# Shaping a nanobody against a Gemmata MarR-type protein

The target, an HTH marR-type domain-containing protein from Gemmata: MPDPFSTLTERRLAVLKVLAKRGPLTIQQIAAETGSSRHAVERVLNYEWFERLNSGRASLFGLTEDGKQKVSECEST

The starting binder, a 122-residue nanobody: QVQLQESGGGLVQAGGSLRLSCAASGNIFEIYYMGWYRQAPGKERELVAGILDNGRTNYADSVKGRFTISRDNAKNTVYLQMNSLKPEDTAVYYCAVQAILDPSEDDTDTYWGQGTQVTVSS

A model of the two together, with the target as the first chain:
């Protein structure tokens, strides 16, 4: 299946927006939402905008304060 | 089997308040996230507020300062206090949880309520 994103940066921004809209998601859910492989999502999430949120055994990912700030910058014109 | 029972919706005048509740029941091992979403006619469903098992919360910008999410872990219940309501808050509000039902499972799934109508008149 062709990758819908031409750069890691484009995919990272897409994941940022999905998490801002949907709230916390697992890697599998993020992959489904963005049409990405699990491994591509893992690479995206290894960045300062994202963090693992859960205290239990499930891995939910969400936005750090830096990620939330980036969302706000993206929504500004 | 997980069942989500929403309550507290209704008709209210602008500036008014409503409190939504959602109780999760069934065979549930652990709930990691509870959230409220809303969908107005002709629009996509959007996140309103969410709360993690550690108490950390997040809100949509459009509701910050007006809405408050809370949870009662003993009852597996999430609440949404909605103050200073505006006509644009009119929507069907859905409760959702991310949970593991069987302790042999390592991944969560998302479970949805049937929704409750909130109508804010001017």
């Amino acid at each position: 299946m062709p990758d819908p994103f031409s750069t890691l940066t484009e995919r990272r921004l897409a994941v940022l927006k999905v998490l801002a809209k949907r709230g916390p998601l697992t890697i599998q859910q993020i992959a489904a939402e963005t049409g990405s492989s699990r491994h591509a999502v893992e690479r995206v999430l290894n960045y300062e905008w994202f963090e693992r949120l859960n205290s239990g055994r499930a891995s939910l990912f969400g936005l750090t304060e830096d990620g939330k700030q980036k969302v706000s910058e993206c929504e500004s014109t | 089997q997980v069942q989500l029972q929403e309550s507290g919706g209704g008709l209210v005048q602008a500036g008014g308040s409503l409190r939504l509740s959602c109780a999760a029941s069934g065979n549930i091992f652990e709930i990691y996230y509870m959230g409220w979403y809303r969908q107005a006619p002709g629009k996509e469903r959007e996140l309103v507020a969410g709360i993690l098992d550690n108490g950390r919360t997040n809100y949509a910008d459009s509701v910050k300062g007006r809405f408050t999410i809370s949870r009662d872990n003993a009852k597996n219940t999430v609440y949404l206090q909605m103050n200073s309501l505006k006509p644009e808050d009119t929507a069907v509000y859905y409760c959702a949880v991310q949970a593991i039902l069987d302790p042999s499972e390592d991944d969560t799934d998302t479970y949805w309520g049937q929704g409750t109508q909130v109508t804010v008149s001017s």

Numbering runs sequentially along each chain, without an antibody scheme. Residues belong to the binder unless marked as the target's. All structures and binding effects here, however plausible, are predictions rather than measurements.

The site spans two stretches of the target. Along target Lys21 to Gln29, framework residues Tyr37 and Leu47 hydrogen-bond to backbone, as does Gln98 of CDR3, the third binding loop. Along target Glu51 to Leu60, all three loops make contact. Each trial alters the working design, meaning the best one so far.

## The loops around target Leu53 and Ala58

Problem 1. Leu52 in CDR2 rests against target Leu53. Where does p.Leu52Asn belong: stronger binder, weaker binder, or no change?

Solution. Weaker binder, by prediction, so Leu52 stays. No reliable bound arrangement emerges. Asparagine is close to leucine in size but polar, and probably makes a poor partner for a hydrocarbon side chain.

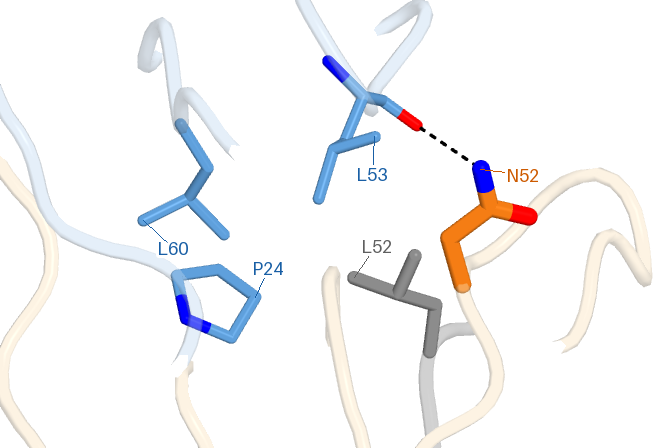
The p.Leu52Asn site, with the old side chain gray, the new one orange, and target Pro24, Leu53 and Leu60 blue. Dashes in these pictures mark polar contacts in a single prediction; the discussion ignores those that don't recur across predictions.

Problem 2. In CDR1, Tyr32 contacts target Ala58, and Tyr33 target Pro24 and Leu60. Asp107 in CDR3 grazes target Thr26 and Gln28. Is p.Tyr32Arg + p.Tyr33Asp + p.Asp107Glu expected to keep, gain or lose binding?

Solution. Likely to lose binding, and the working design stands. The variant cannot be placed with confidence. Putting charges against nonpolar surface may be costly, though no substitution is isolated.

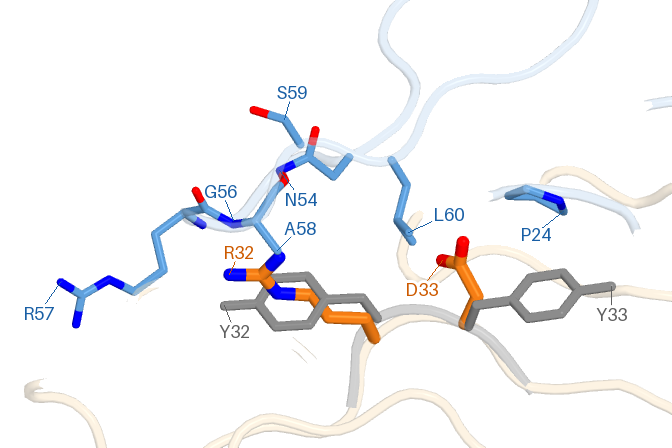
The p.Tyr32Arg + p.Tyr33Asp side chains, overlaid on the earlier pose, near target Pro24, Ala58 and Leu60.

Problem 3. In CDR2, Asn54 brushes target Leu53, while Arg56 forms a salt bridge with target Glu51. How does predicted affinity respond to p.Asn54Asp + p.Arg56Tyr?

Solution. Predicted affinity falls, and the pair is dropped. There is no dependable complex to inspect, but removing a positive charge and adding a negative one plausibly disfavors the approach to target Glu51.

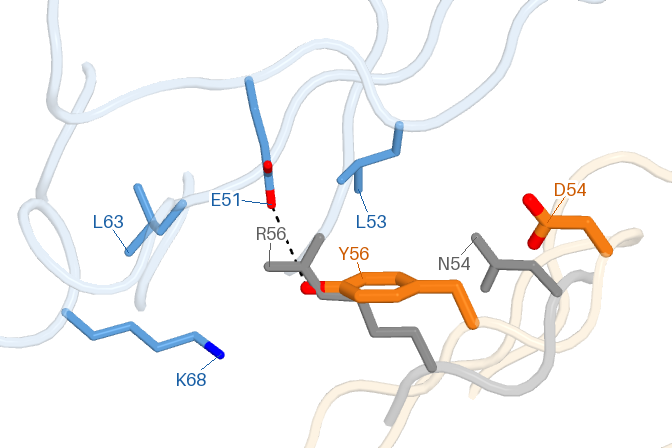
The p.Asn54Asp + p.Arg56Tyr sites with target Glu51 and Leu53.

Problem 4. Leu52 meets target Leu53, Asp53 has no steady partner, and the backbone of Pro103 in CDR3 hydrogen-bonds to target Arg57. Would predicted binding be better or worse after p.Leu52Ala + p.Asp53Glu + p.Pro103Val?

Solution. Worse, the prediction says, so we keep the starting sequence. No convincing pose appears. Alanine may be too short to replace leucine, and losing proline may loosen CDR3.

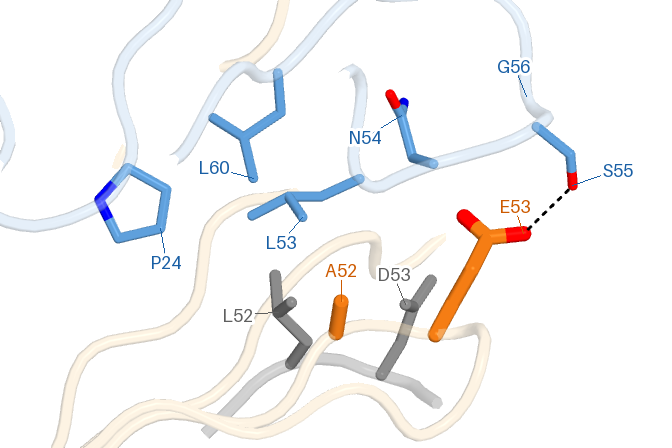
The p.Leu52Ala + p.Asp53Glu sites with target Leu53, Asn54 and Leu60.

## CDR3 and its neighbors near target Gln29

Problem 5. Tyr32 lies against target Ala58, Asp107 skims target Thr26 and Gln28, and Thr110 in CDR3 hydrogen-bonds to target Gln29. Which bin fits p.Tyr32Leu + p.Asp107Glu + p.Thr110Ile: stronger, weaker or unchanged?

Solution. A far stronger predicted binder, which becomes the working design. Leu32 contacts target Ala58 and Leu60, Glu107 forms a salt bridge with target Arg38, and Ile110 only grazes target Gln29. Gln98 also gains packing against target Leu60. Better nonpolar fit and glutamate's longer reach may outweigh the lost hydrogen bond, but the credit belongs to the set.

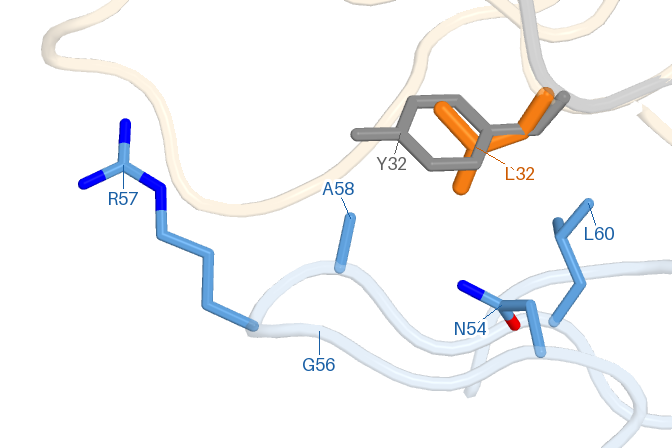
The p.Tyr32Leu site with target Ala58 and Leu60.

Problem 6. Gln98 hydrogen-bonds to the target's Pro24 backbone and Gln29, and touches its Leu60. Thr108 lightly meets target Thr26, Gln29, Ala58 and Leu60. Should we expect p.Gln98Glu + p.Thr108Ala to keep, gain or lose binding?

Solution. Likely to lose a great deal, so neither is kept. The bound position becomes uncertain. Glutamate cannot donate a hydrogen bond to a backbone carbonyl as glutamine can, a plausible cause, although the alanine may contribute.

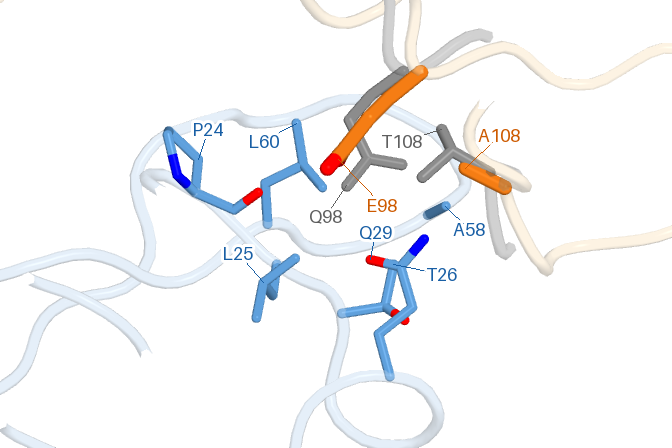
The p.Gln98Glu + p.Thr108Ala sites with target Pro24, Thr26 and Gln29.

## Around target Pro24 and Thr26

Problem 7. Asn58 in CDR2 hydrogen-bonds to target Lys68. What change in predicted affinity follows p.Asn58Val?

Solution. Predicted affinity rises, and Val58 joins the working design. It settles against target Pro24. Leu47 now contacts target Gly23, Leu52 reaches target Leu60, and binder Asn54 bonds to the backbone of target Leu53, while Leu32 eases off target Leu60. A compact hydrophobic group against the proline ring seems to seat this whole face better.

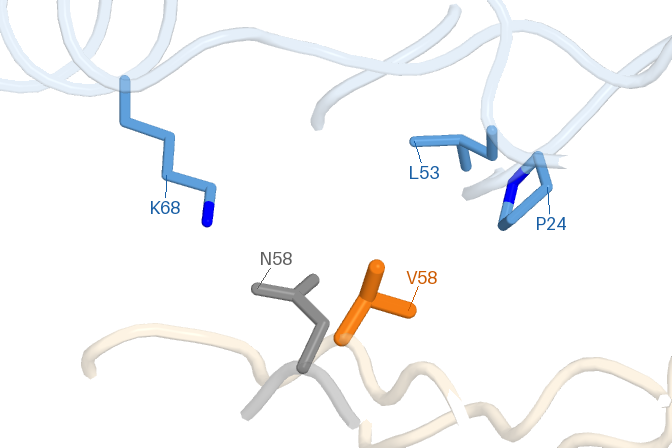
The p.Asn58Val site with target Pro24, Leu53 and Lys68.

Problem 8. In CDR3, the Glu105 backbone bonds to target Arg57, and Thr108 still skims target Thr26, Gln29, Ala58 and Leu60. Would the modelled nanobody bind better or worse after p.Glu105Asp + p.Thr108Pro?

Solution. Better, as modelled, and both carry forward. Asp105 keeps the backbone bond, and Pro108 nestles against target Thr26 and Ala58. Leu52 gains target Asn54, while Leu32 loses packing with target Ala58, and Glu44 with target Lys21. Proline may stiffen the loop in a useful shape, though it is not tested alone.

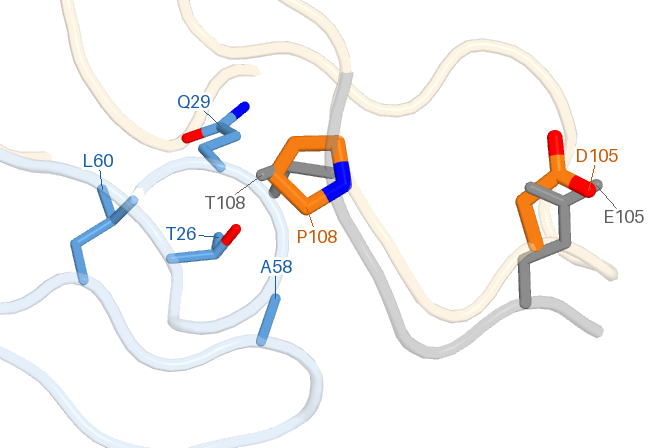
The p.Glu105Asp + p.Thr108Pro sites with target Thr26 and Ala58.

## Along target Glu51 to Leu60

Problem 9. Leu52 now contacts target Leu53, Asn54 and Leu60, and Asp53 just reaches target Asn54. Is p.Leu52Ser + p.Asp53Val a stronger binder, a weaker one, or no different?

Solution. Far weaker in prediction, and it is set aside. No trustworthy pose is found. Small, polar serine probably leaves leucine's patch uncovered, with valine's share unknown.

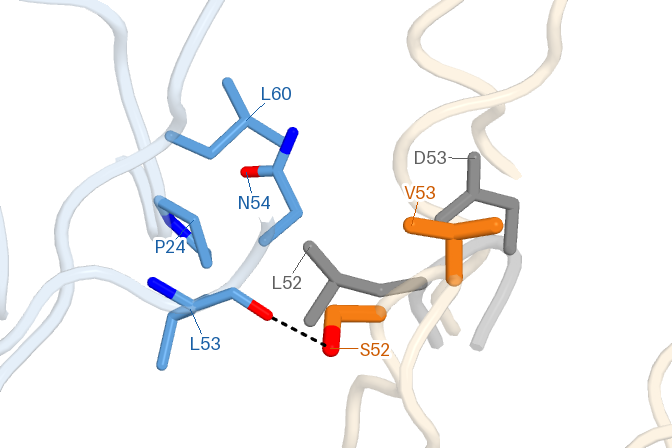
The p.Leu52Ser + p.Asp53Val sites with target Leu53, Asn54 and Leu60.

Problem 10. Arg56 pairs with target Glu51 and leans on target Leu53. In CDR3, Asp106 brushes target Arg57 and Ala58, and Ile110 now rests on target Gln29. Can you tell me whether p.Arg56Gly + p.Asp106Phe + p.Ile110Trp is expected to keep, gain or lose binding?

Solution. Likely to lose it, so the working design holds. Phe106 meets target Arg57, Trp110 target Leu25, and Glu107 target Thr26. However, Gly56 has no lasting partner, and packing is lost at target Gly23, Pro24 and Asn54. The new contacts apparently cannot repay those losses and the missing salt bridge.

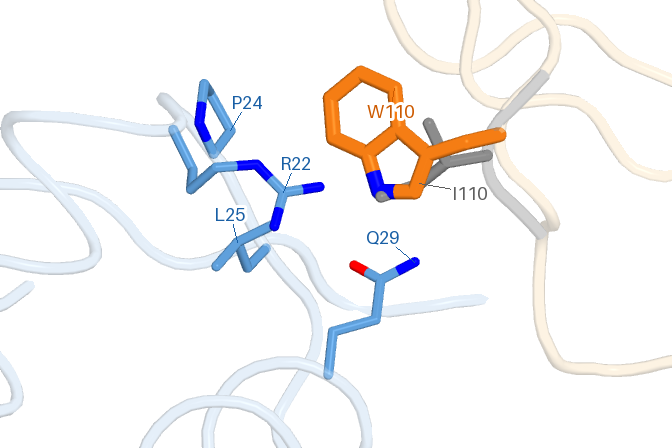
The p.Ile110Trp site with target Leu25 and Gln29.

Problem 11. Leu32 grazes target Ala58 and Leu60, while Ile100 in CDR3 lies along target Arg57. What does p.Leu32Glu + p.Ile100Thr do to predicted affinity?

Solution. Predicted affinity falls, and neither is retained. Glu32 keeps the same faint contacts, Thr100 has no steady partner, and Gln98 loses target Leu60. Arginine has a hydrocarbon stem, which isoleucine may cover better than threonine, though the added charge could also matter.

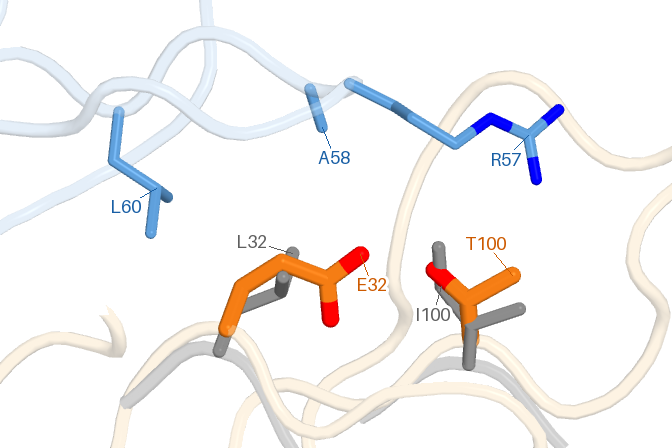
The p.Leu32Glu + p.Ile100Thr sites with target Arg57, Ala58 and Leu60.

Problem 12. Tyr33 touches target Pro24, Leu52 covers target Leu53, Asn54 and Leu60, and the Asp105 backbone bonds to target Arg57. Would binding be better or worse after p.Tyr33Phe + p.Leu52Glu + p.Asp105Tyr?

Solution. Much worse, as computed, and all are discarded. The variant finds no reliable placement. Burying a carboxylate between the target's leucines is a likely penalty, but this trial cannot single it out.

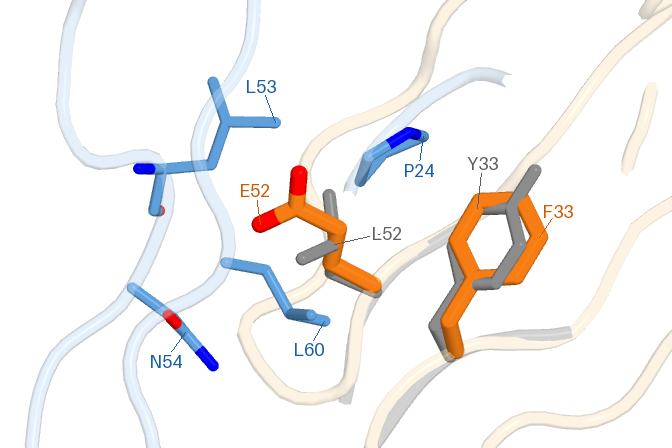
The p.Tyr33Phe + p.Leu52Glu side chains, overlaid on the earlier pose, near target Pro24, Leu53 and Leu60.

Problem 13. Leu32 is in light contact with target Ala58 and Leu60, and Glu107 by now only skims target Thr26 and Gln28. How would you sort p.Leu32Lys + p.Glu107Asp: stronger, weaker or unchanged?

Solution. Essentially no predicted change, so the working design remains. Lys32 bonds to the backbone of target Ser55 and Arg57 and lies against target Leu60, while Asp107 contacts target Gln28. Further bonds form to target Asn54 and Lys68, but Gln98 loses target Leu60 and Ile110 loses target Gln29. Gains and losses may cancel.

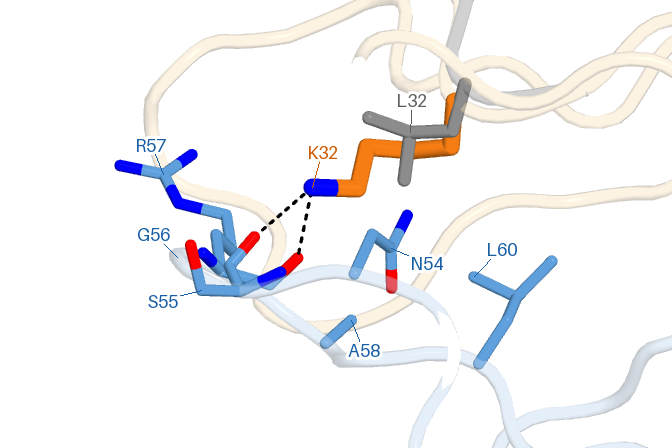
The p.Leu32Lys site with target Ser55, Arg57 and Leu60.

## The face over target Pro24

Problem 14. Tyr33 and Val58 both touch target Pro24, and Pro108 sits against target Thr26 and Ala58. Do you expect p.Tyr33Leu + p.Val58Leu + p.Pro108Ala to keep, gain or lose binding?

Solution. A large loss is expected, and the set is dropped. Both leucines still reach target Pro24, the Ala108 backbone bonds to target Gln29, and Asp53 bonds to target Asn54. Yet Leu47 loses target Lys21 and Gly23, and Leu52 loses target Asn54. Extra bulk at position 58 may lift the framework away, while alanine may relax CDR3.

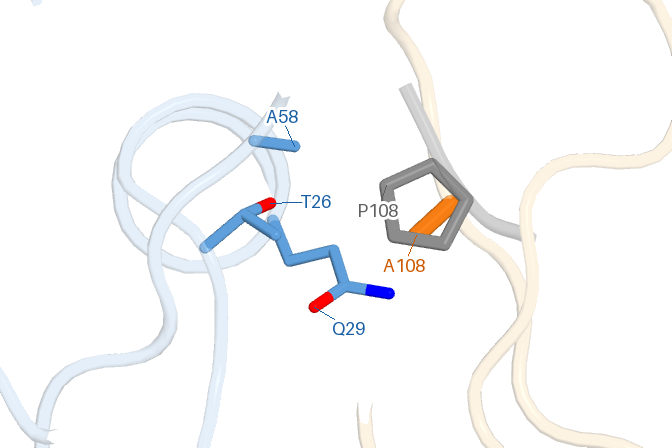
The p.Pro108Ala site with target Thr26, Gln29 and Ala58.

Problem 15. Tyr33 rests on target Pro24. How does predicted affinity move when p.Tyr33Gly removes its side chain?

Solution. Predicted affinity holds about steady, and Tyr33 stays. Gly33 makes no stable contact and Leu52 loses target Leu60, but Glu30 bonds to the backbone of target Arg57, and Leu32 meets target Gly56 and Ala58. A more flexible CDR1 may compensate for the missing ring.

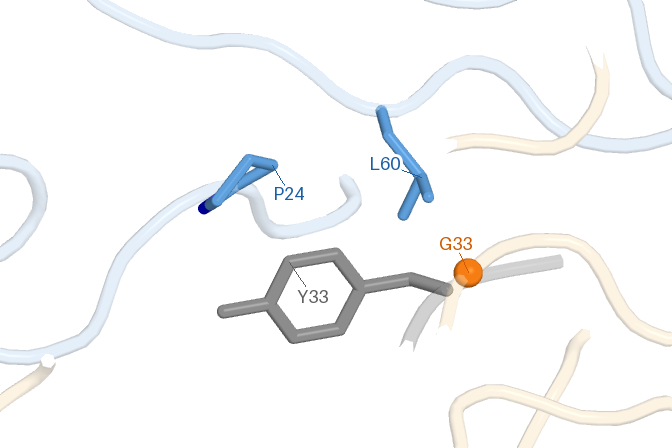
The p.Tyr33Gly site with target Pro24 and Leu60.

Problem 16. Suppose Tyr33, beside target Pro24, loses only its hydroxyl. Would binding be better or worse after p.Tyr33Phe?

Solution. Neither: it is predicted to be similar, and is not adopted. Phe33 keeps target Pro24, which Leu52 also reaches, and Glu107 bonds to target Thr26. Gln98 and Ile110 lose some packing. The hydroxyl appears dispensable, which points to the other substitutions in trial 12.

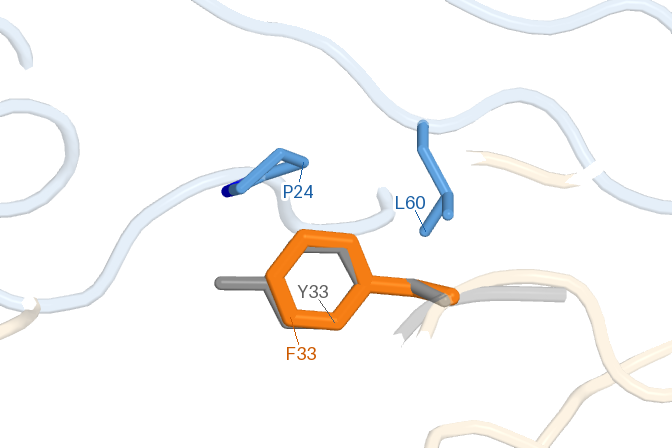
The p.Tyr33Phe site with target Pro24 and Leu60.

## Beside target Arg57 and Gln28

Problem 17. Phe29 in CDR1 leans on target Arg57, and Asp106 brushes target Arg57 and Ala58. Which bin takes p.Phe29Trp + p.Asp106Ser: stronger, weaker or unchanged?

Solution. About unchanged in prediction, so neither carries forward. Both new residues repeat the old contacts, suggesting that the larger ring adds little and the aspartate's charge matters little.

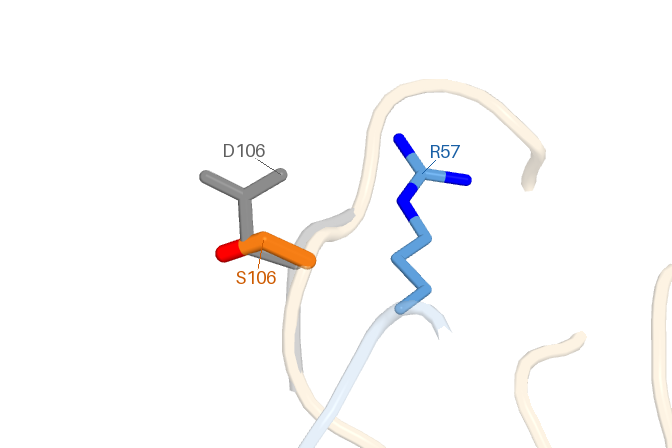
The p.Asp106Ser site with target Arg57.

Problem 18. Glu107 has only glancing contact with target Thr26 and Gln28. Is p.Glu107Asn expected to keep, gain or lose binding?

Solution. Likely to keep it, and Glu107 stays. Asn107 grazes target Gln28, and Asp105 loses its backbone bond to target Arg57. Charge at position 107 seems unnecessary here, despite the salt bridge seen in trial 5.

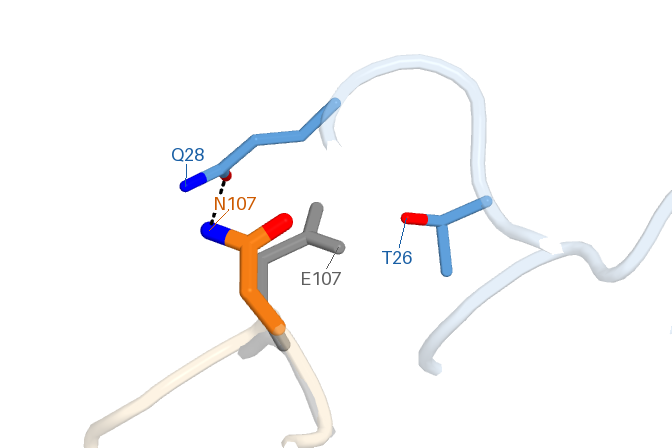
The p.Glu107Asn site with target Thr26 and Gln28.

## Where CDR2 meets the framework

Problem 19. Val58 sits against target Pro24. What happens to predicted affinity with p.Val58Trp?

Solution. Predicted affinity falls, so valine remains. Trp58 touches both target Pro24 and Leu53, but Leu47 loses its backbone bond to target Lys21 and its contact with target Gly23, and Leu52 loses target Asn54. The same losses accompany Leu58 in trial 14, suggesting that larger residues wedge this face open.

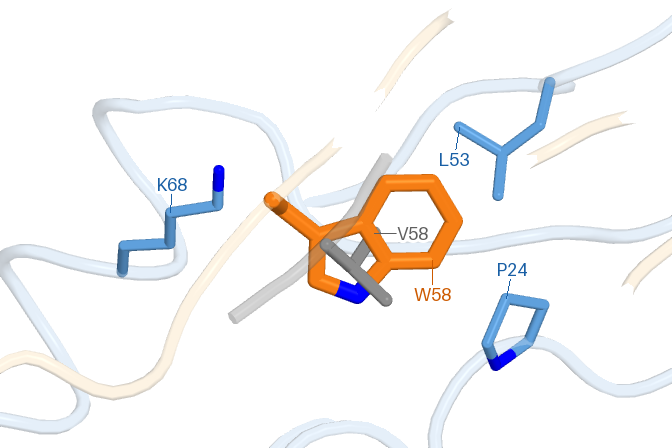
The p.Val58Trp site with target Pro24, Leu53 and Lys68.

## The whole interface

The best design is the one from trial 8, carrying p.Tyr32Leu + p.Asn58Val + p.Glu105Asp + p.Asp107Glu + p.Thr108Pro + p.Thr110Ile. It is predicted to bind far better than the start, with moderate confidence in its interface.

Its sequence: QVQLQESGGGLVQAGGSLRLSCAASGNIFEILYMGWYRQAPGKERELVAGILDNGRTVYADSVKGRFTISRDNAKNTVYLQMNSLKPEDTAVYYCAVQAILDPSDDEPDIYWGQGTQVTVSS

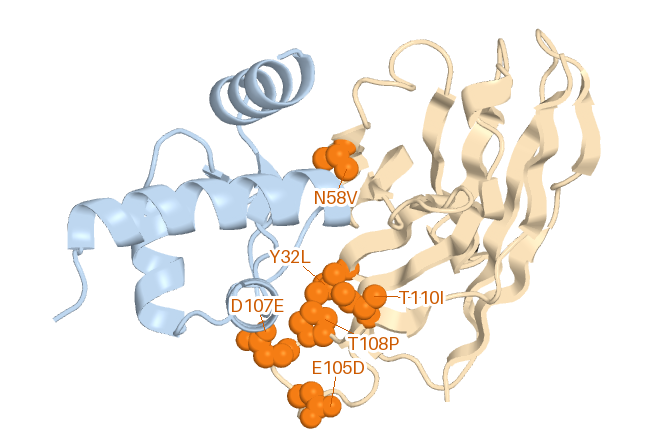
The final complex, with the target pale blue, the binder pale orange, and side chains that differ from the start as orange spheres.

What, then, does this target want? Along target Lys21 to Gln29, the predictions favor hydrogen bonds to backbone from Tyr37, Leu47 and the neutral amide of Gln98, with compact, hydrophobic Val58 against target Pro24. Pro108 and Ile110 add nonpolar contact, though each arrives as part of a group.

Along the other stretch, they favor hydrophobic Leu52 against target Leu53 and Leu60, positive Arg56 opposite target Glu51, and nonpolar Ile100 beside target Arg57. Positions 29, 33, 106 and 107 tolerate at least some change.

The predictions argue against small or polar residues at 52 and bulk at 58. Less directly, they also discourage an acid at 98 and the loss of Arg56. Added contacts seem to help little when they unseat the framework from the target's backbone.